The target is a helix-turn-helix transcriptional regulator from Actinomycetes, possibly a single domain of the full protein. The binder is an 89-residue helical miniprotein.

Target sequence: MDDIDLTGEWLRGLLGTCALAALSRGSAHGYAVVQQLQAAGLGPIKGGALYPVLNRLERDGAVTAQWREGEGGPGRKVFTLTDAGRQHLASLRGAWAPFAETVGLLLEEPEAPGAPGTASAPTPRSAAAVAPAPTSAATVVPSPTTTTSGDRS

Starting binder sequence: MSSKELDREIRKLFRELNKLFDELGELLEEASPDDEEAKEELEELFDKMEELLQELKEKAKGDPSYEQFIKERKFMYDGYKEYFEEFFN

The site on the target includes a helical surface (Tyr31, Val34, Gly47, Tyr51, Pro52 and Asn55), two strand residues (Trp67 and Lys77), and a glycine-rich loop that runs through Pro74 to Arg76. The binder faces it with helices 1 and 3. All structures and effects on binding described here are computational calls, drawn from a prediction model's assessment of the interface rather than from measurement.

## Mutant 1: position 15

Arg15Lys, in helix 1, ranks about the same as the starting design. Both side chains are positively charged and only graze target Glu69, so little changes. Binder Arg11 picks up contact with target Gly72, to no evident benefit. The starting design remains the current lead.

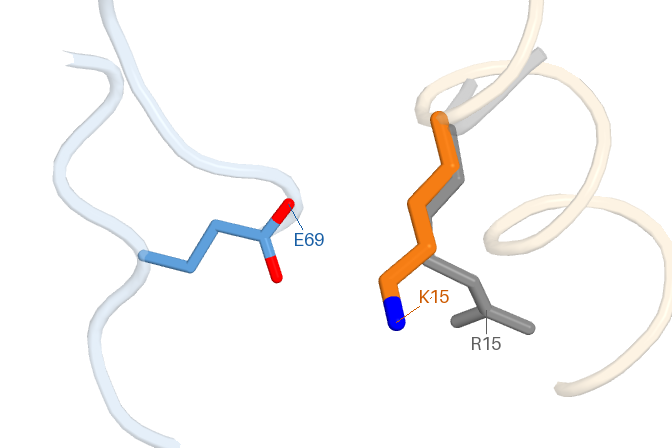
Arg15Lys near target Glu69, with the old side chain gray, the new one orange and target residues blue. Only one of the repeated predictions is pictured each time, with dashes for its possible hydrogen bonds; a bond that most other predictions lack is treated as absent in the text.

## Mutant 2: position 71

Lys71Phe, in helix 3, is predicted to stabilize the complex. The lysine has no consistent contact with the target, whereas the phenylalanine rests against target Tyr31. Burying one aromatic ring against another probably accounts for the gain. This mutant becomes the current lead.

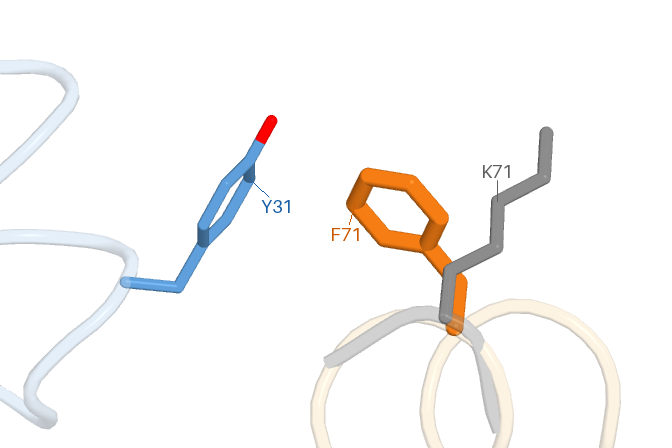
Lys71Phe beside target Tyr31.

## Mutant 3: positions 15, 75, 79 and 80

Arg15Asn/Phe75Val/Gly79Asn/Tyr80Ile ranks far worse than the current lead. Binder Phe75 sits among target Tyr31, Val34, Gly47 and Tyr51, and the shorter valine reaches none of them. Ile80 still meets target Tyr51 but cannot hydrogen-bond to target Asn55. Asn79 touches target Gly47, while Asn15 stays clear. Losing two aromatic side chains is a likely cause, though the effects cannot be separated.

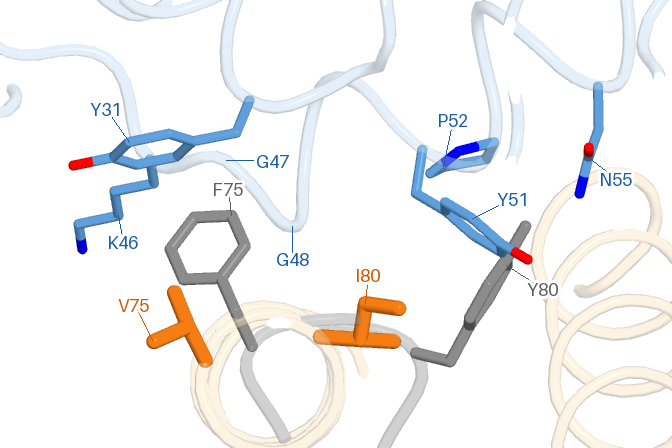
Phe75Val and Tyr80Ile with target Tyr31, Gly47, Tyr51 and Asn55.

## Mutant 4: position 79

Gly79Ala leaves the ranking essentially unchanged. The glycine, in helix 3, only skims target Gly47 and Gly48, while the added methyl group fits against target Gly47 and Tyr51. There is apparently room for it but little to gain, and the current lead keeps its glycine.

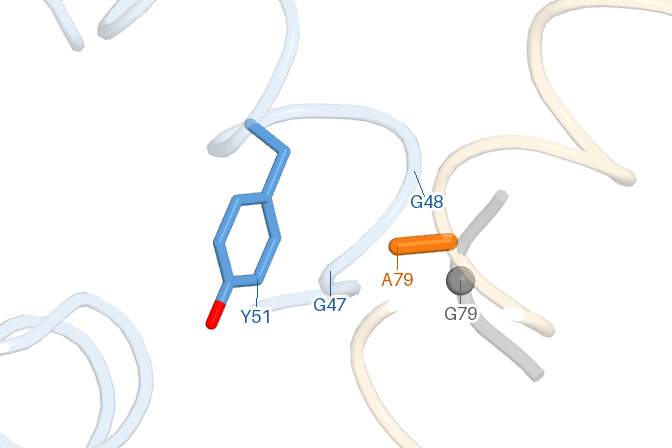
Gly79Ala with target Gly47, Gly48 and Tyr51.

## Mutant 5: position 69

Phe69Asp is predicted to destabilize the complex. The phenylalanine in helix 3 lies along the target loop from Gly73 to Arg76, but aspartate retains only Pro74. A broad nonpolar ring seems to cover this exposed stretch better than a small carboxylate, which forms no salt bridge despite the nearby target Arg76.

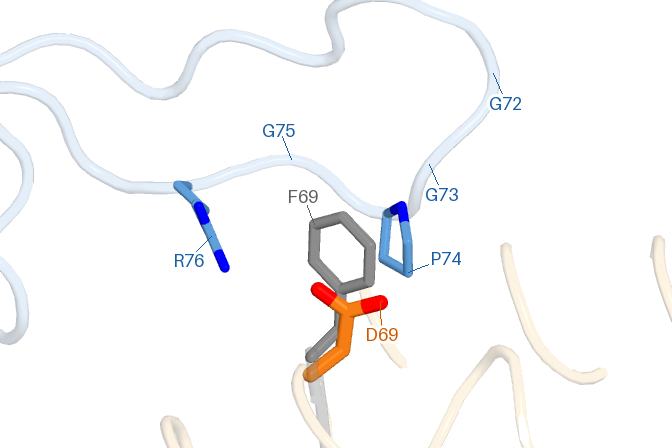
Phe69Asp against the target loop from Gly72 to Arg76.

## Mutant 6: positions 21, 29, 65 and 79

Phe21Leu/Glu29Leu/Ser65Tyr/Gly79Ala ranks better and becomes the current lead, with Phe71 retained. In helix 1, Leu21 preserves contact with target Trp67. Leu29 gives up a salt bridge to target Arg59 but lies against target Asn55, Arg56 and Arg59, whose long arginine stems offer nonpolar surface.

In helix 3, Tyr65 reaches the target loop as serine did not, touching Pro74 and hydrogen-bonding to the Gly72 backbone. Ala79 again meets target Gly47 and Tyr51. New hydrogen bonds also link binder Asn18, Gln68 and Glu72 to target Glu69, Arg76 and His29, respectively. Gly79Ala was neutral alone, but no single substitution can be credited.

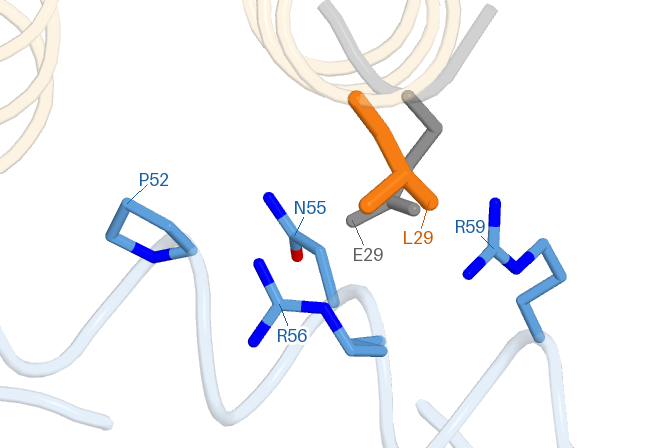
Glu29Leu with target Pro52, Asn55, Arg56 and Arg59.

## Mutant 7: positions 16, 73, 76 and 83

Glu16Lys/Arg73Asn/Met76Glu/Tyr83Arg is predicted to destabilize the complex greatly. Binder Arg73 lies against target Trp67 and hydrogen-bonds to the backbone of target Pro74 and Gly75, and asparagine largely loses this hold. Glu76 gains a salt bridge to target Lys77 but leaves Trp67, putting charge where methionine bridged the target's Tyr51 and Trp67 rings. Either change could be costly. Arg83 still touches target Pro52, and Lys16 makes no contact.

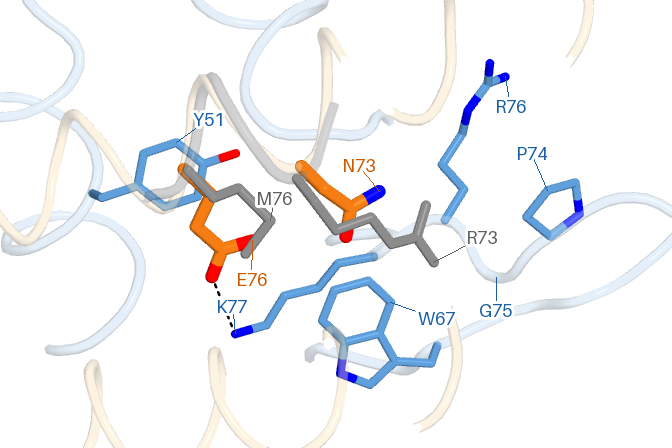
Met76Glu and Arg73Asn with target Tyr51, Trp67, Pro74, Gly75 and Lys77.

## Mutant 8: positions 14, 18, 66 and 69

Phe14Val/Asn18Arg/Tyr66Pro/Phe69Ala ranks much worse, and the binder adopts a different pose. The three original aromatic residues all surround target Pro74, while Asn18 engages target Trp67 and Glu69. None of the replacements keeps a lasting contact. Stripping the rings from around the loop plausibly unseats the binder, and proline may also distort helix 3.

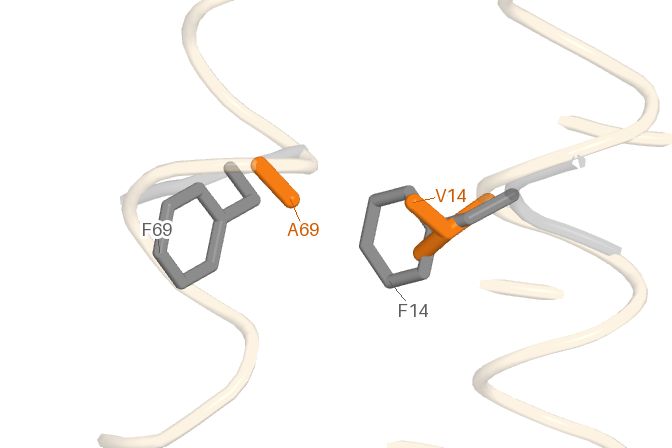
Phe69Ala and Phe14Val, with the old binder laid onto the new pose and no target residue close enough to draw.

## Mutant 9: position 80

With Tyr80Leu, the ranking worsens. The tyrosine in helix 3 sets its ring against target Tyr51 and hydrogen-bonds to target Asn55, whereas leucine only brushes both. Together with the earlier isoleucine, this suggests that an aliphatic side chain cannot replace the combination of ring and polar tip.

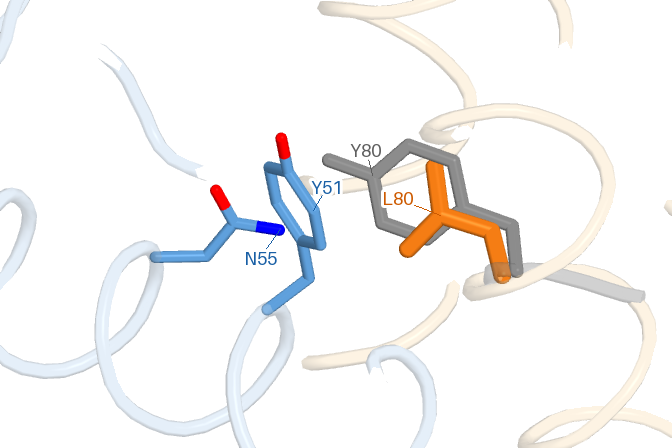
Tyr80Leu with target Tyr51 and Asn55.

## Mutant 10: positions 29, 72, 73 and 75

Leu29Asn/Glu72Gln/Arg73Trp/Phe75Tyr falls far behind the current lead in the ranking. Asn29 mostly withdraws from the target helix. Gln72 still hydrogen-bonds to target His29 but lacks the charge for a salt bridge to target Arg76. Trp73 keeps contact with target Trp67 without bonding to the loop backbone, and Tyr75 loses target Gly47. These losses may add up, but their shares are unknown.

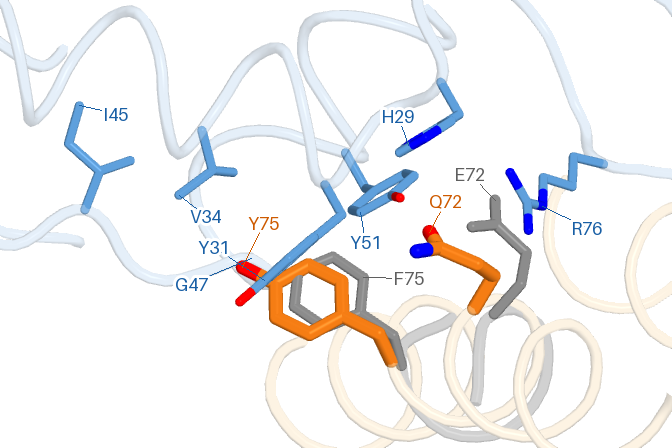
Phe75Tyr and Glu72Gln with target His29, Tyr31, Val34, Gly47, Tyr51 and Arg76, the old binder laid onto the new pose.

## Mutant 11: positions 15, 73, 79 and 83

Arg15Lys/Arg73Glu/Ala79Ser/Tyr83Leu is predicted to destabilize the complex. Lys15 moves against target Glu69, and Ser79 and Leu83 preserve their predecessors' contacts. Glu73 touches only target Gly75, losing Trp67 and the backbone hydrogen bonds. It is the likeliest cause, since a carboxylate cannot donate hydrogen bonds to backbone carbonyls as arginine can.

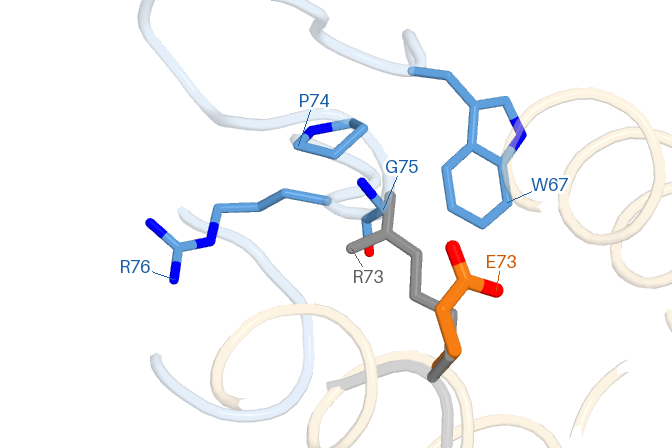
Arg73Glu with target Trp67, Pro74, Gly75 and Arg76.

## Mutant 12: position 18

Asn18Tyr ranks worse than the current lead. The tyrosine in helix 1 still touches target Trp67, but the hydrogen bond to target Glu69 disappears, as does that between binder Glu72 and target His29. The larger ring gains no new partner and may fit less comfortably, though the contacts do not settle the cause.

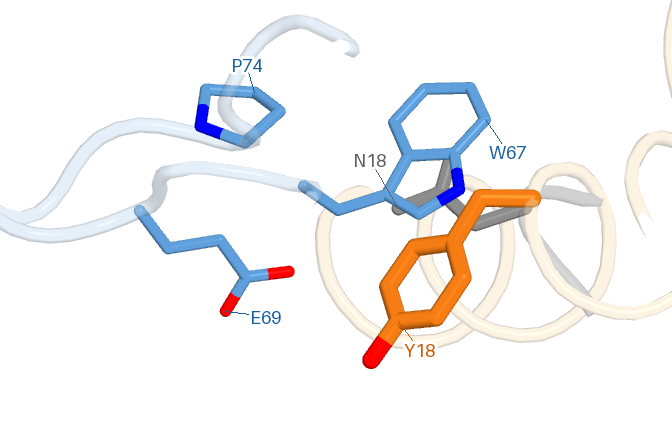
Asn18Tyr with target Trp67, Glu69 and Pro74.

## Mutant 13: positions 22, 69, 73 and 82

Asp22Phe/Phe69Leu/Arg73Ser/Glu82Asn ranks far worse, and its placement is too uncertain for new contacts to be read. In the current lead, Asp22 hydrogen-bonds to target Trp67 and pairs with target Lys77. Binder Phe69 and Arg73 hold the target loop, and Glu82 bonds to the backbone of target Gly48. Disturbing so many attachments at once may explain the result.

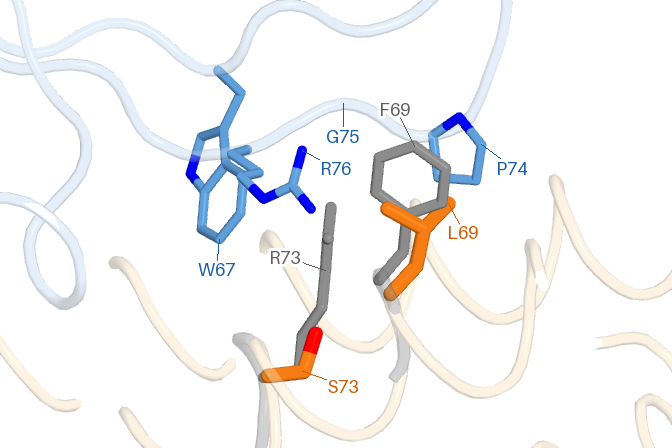
Phe69Leu and Arg73Ser laid onto the earlier design's pose, with target Trp67, Pro74, Gly75 and Arg76.

## Mutant 14: positions 21, 25, 79 and 82

A large destabilization is predicted for Leu21Met/Gly25Asp/Ala79Val/Glu82Ala. Met21 stays against target Trp67, and Asp25 even adds a salt bridge to target Lys77. However, Ala82 loses the hydrogen bond to target Gly48, binder Phe75 leaves target Tyr51, and binder Glu72 leaves target His29. Val79 keeps alanine's partners, but its branched side chain may wedge the helices apart. That possibility is not tested separately.

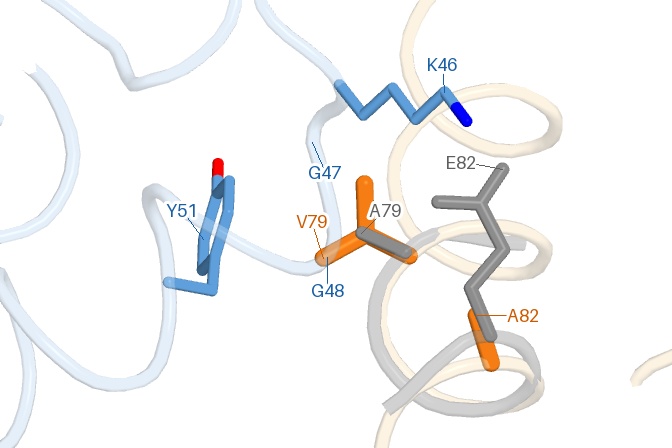
Ala79Val and Glu82Ala with target Lys46, Gly47, Gly48 and Tyr51.

## Mutant 15: position 83

Tyr83Val makes no appreciable difference to the ranking and is not adopted. Valine, late in helix 3, keeps contact with target Pro52 and adds target Gly48, so a ring seems unnecessary here. The hydrogen bond from binder Asn18 to target Glu69 also disappears, suggesting that its loss alone does not explain Asn18Tyr.

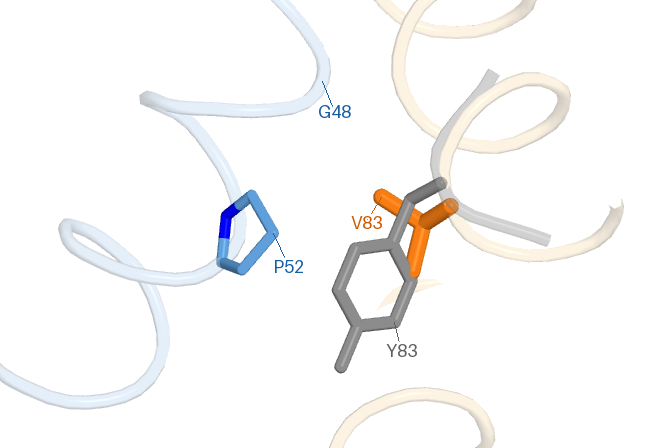
Tyr83Val with target Gly48 and Pro52.

## Mutant 16: position 82

Glu82Gln ranks level with the current lead, which is retained. Glutamine preserves the hydrogen bond to the backbone of target Gly48 and also touches target Lys46. A neutral amide can evidently serve this polar role as well as a carboxylate.

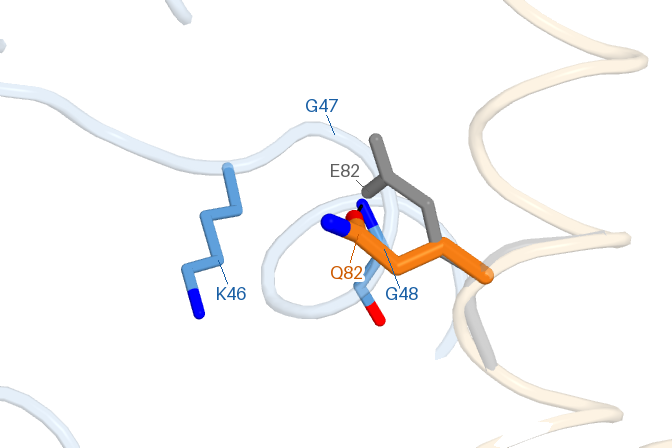
Glu82Gln with target Lys46, Gly47 and Gly48.

## Mutant 17: positions 28, 65, 71 and 79

Leu28Phe/Tyr65Asp/Phe71Lys/Ala79Gly is predicted to destabilize the complex. Asp65 loses the target loop, and Lys71 scarcely reaches target Tyr31. Gly79 trades methyl contacts for a backbone hydrogen bond to target Gly48, while position 28 stays away from the target. The decline fits the earlier benefit of Phe71, though losing Tyr65 may contribute.

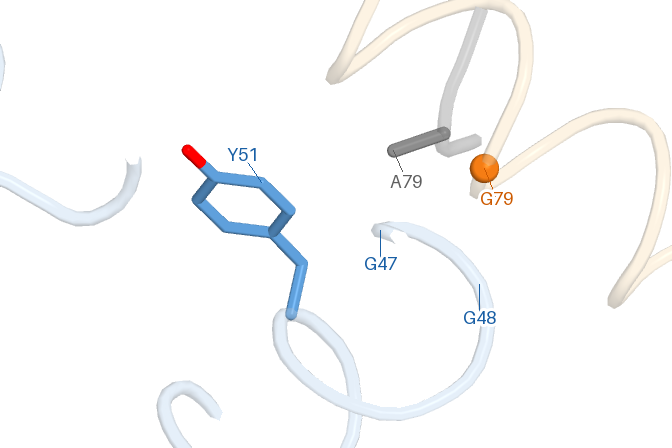
Ala79Gly with target Gly47, Gly48 and Tyr51.

## Mutant 18: position 72

Glu72Asp is predicted to leave the stability of the complex about the same and is not adopted. The shorter acid in helix 3 loses target His29 but keeps the salt bridge to target Arg76. The His29 hydrogen bond therefore appears dispensable.

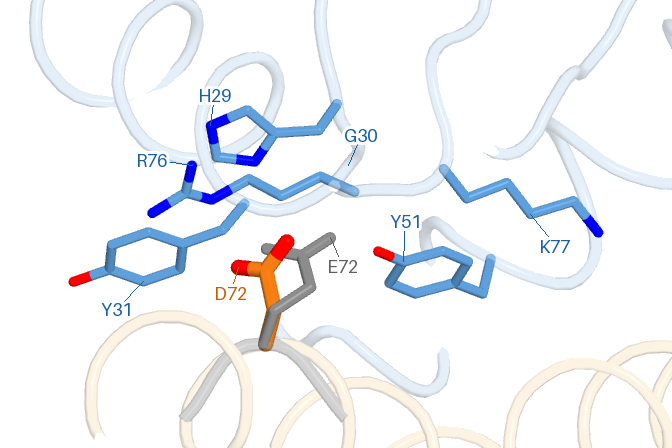
Glu72Asp with target His29, Tyr31 and Arg76.

## What the target wants from a binder

The best design overall is mutant 6, which carries Phe21Leu/Glu29Leu/Ser65Tyr/Lys71Phe/Gly79Ala. It ranks better than the starting design, and its interface is predicted with confidence.

Final binder sequence: MSSKELDREIRKLFRELNKLLDELGELLLEASPDDEEAKEELEELFDKMEELLQELKEKAKGDPYYEQFIFERKFMYDAYKEYFEEFFN

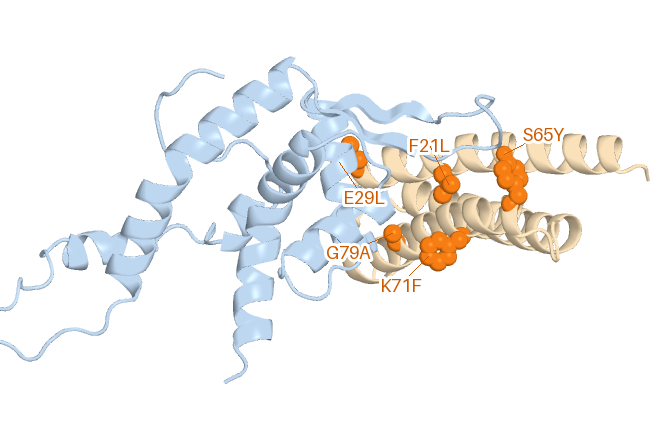
The final complex, with the target pale blue, the binder pale orange and side chains that differ from the start as orange spheres.

The predictions favor a helix 3 rich in aromatic side chains. Single substitutions give the clearest support to binder Phe69 along the target's Pro74 loop, Phe71 against target Tyr31, and Tyr80 against target Tyr51 and Asn55. They also favor asparagine over tyrosine at binder position 18, beside target Trp67.

Combined substitutions suggest, less directly, keeping binder Phe75 and Met76 against the target's aromatic surface, with Phe14, Tyr65 and Tyr66 around target Pro74. Leucine suits binder positions 21 and 29 in the best design. Among polar residues, the models favor retaining binder Arg73 for the target loop backbone, Asp22 for target Trp67 and Lys77, and an acid at 72 for target Arg76.

Binder position 79 accepts glycine or alanine, 82 glutamate or glutamine, and 83 tyrosine or valine. The predictions discourage shrinking the central aromatic residues, branching at position 79, and trading nonpolar contacts for charge, since a new salt bridge is no guarantee of a better-ranked complex.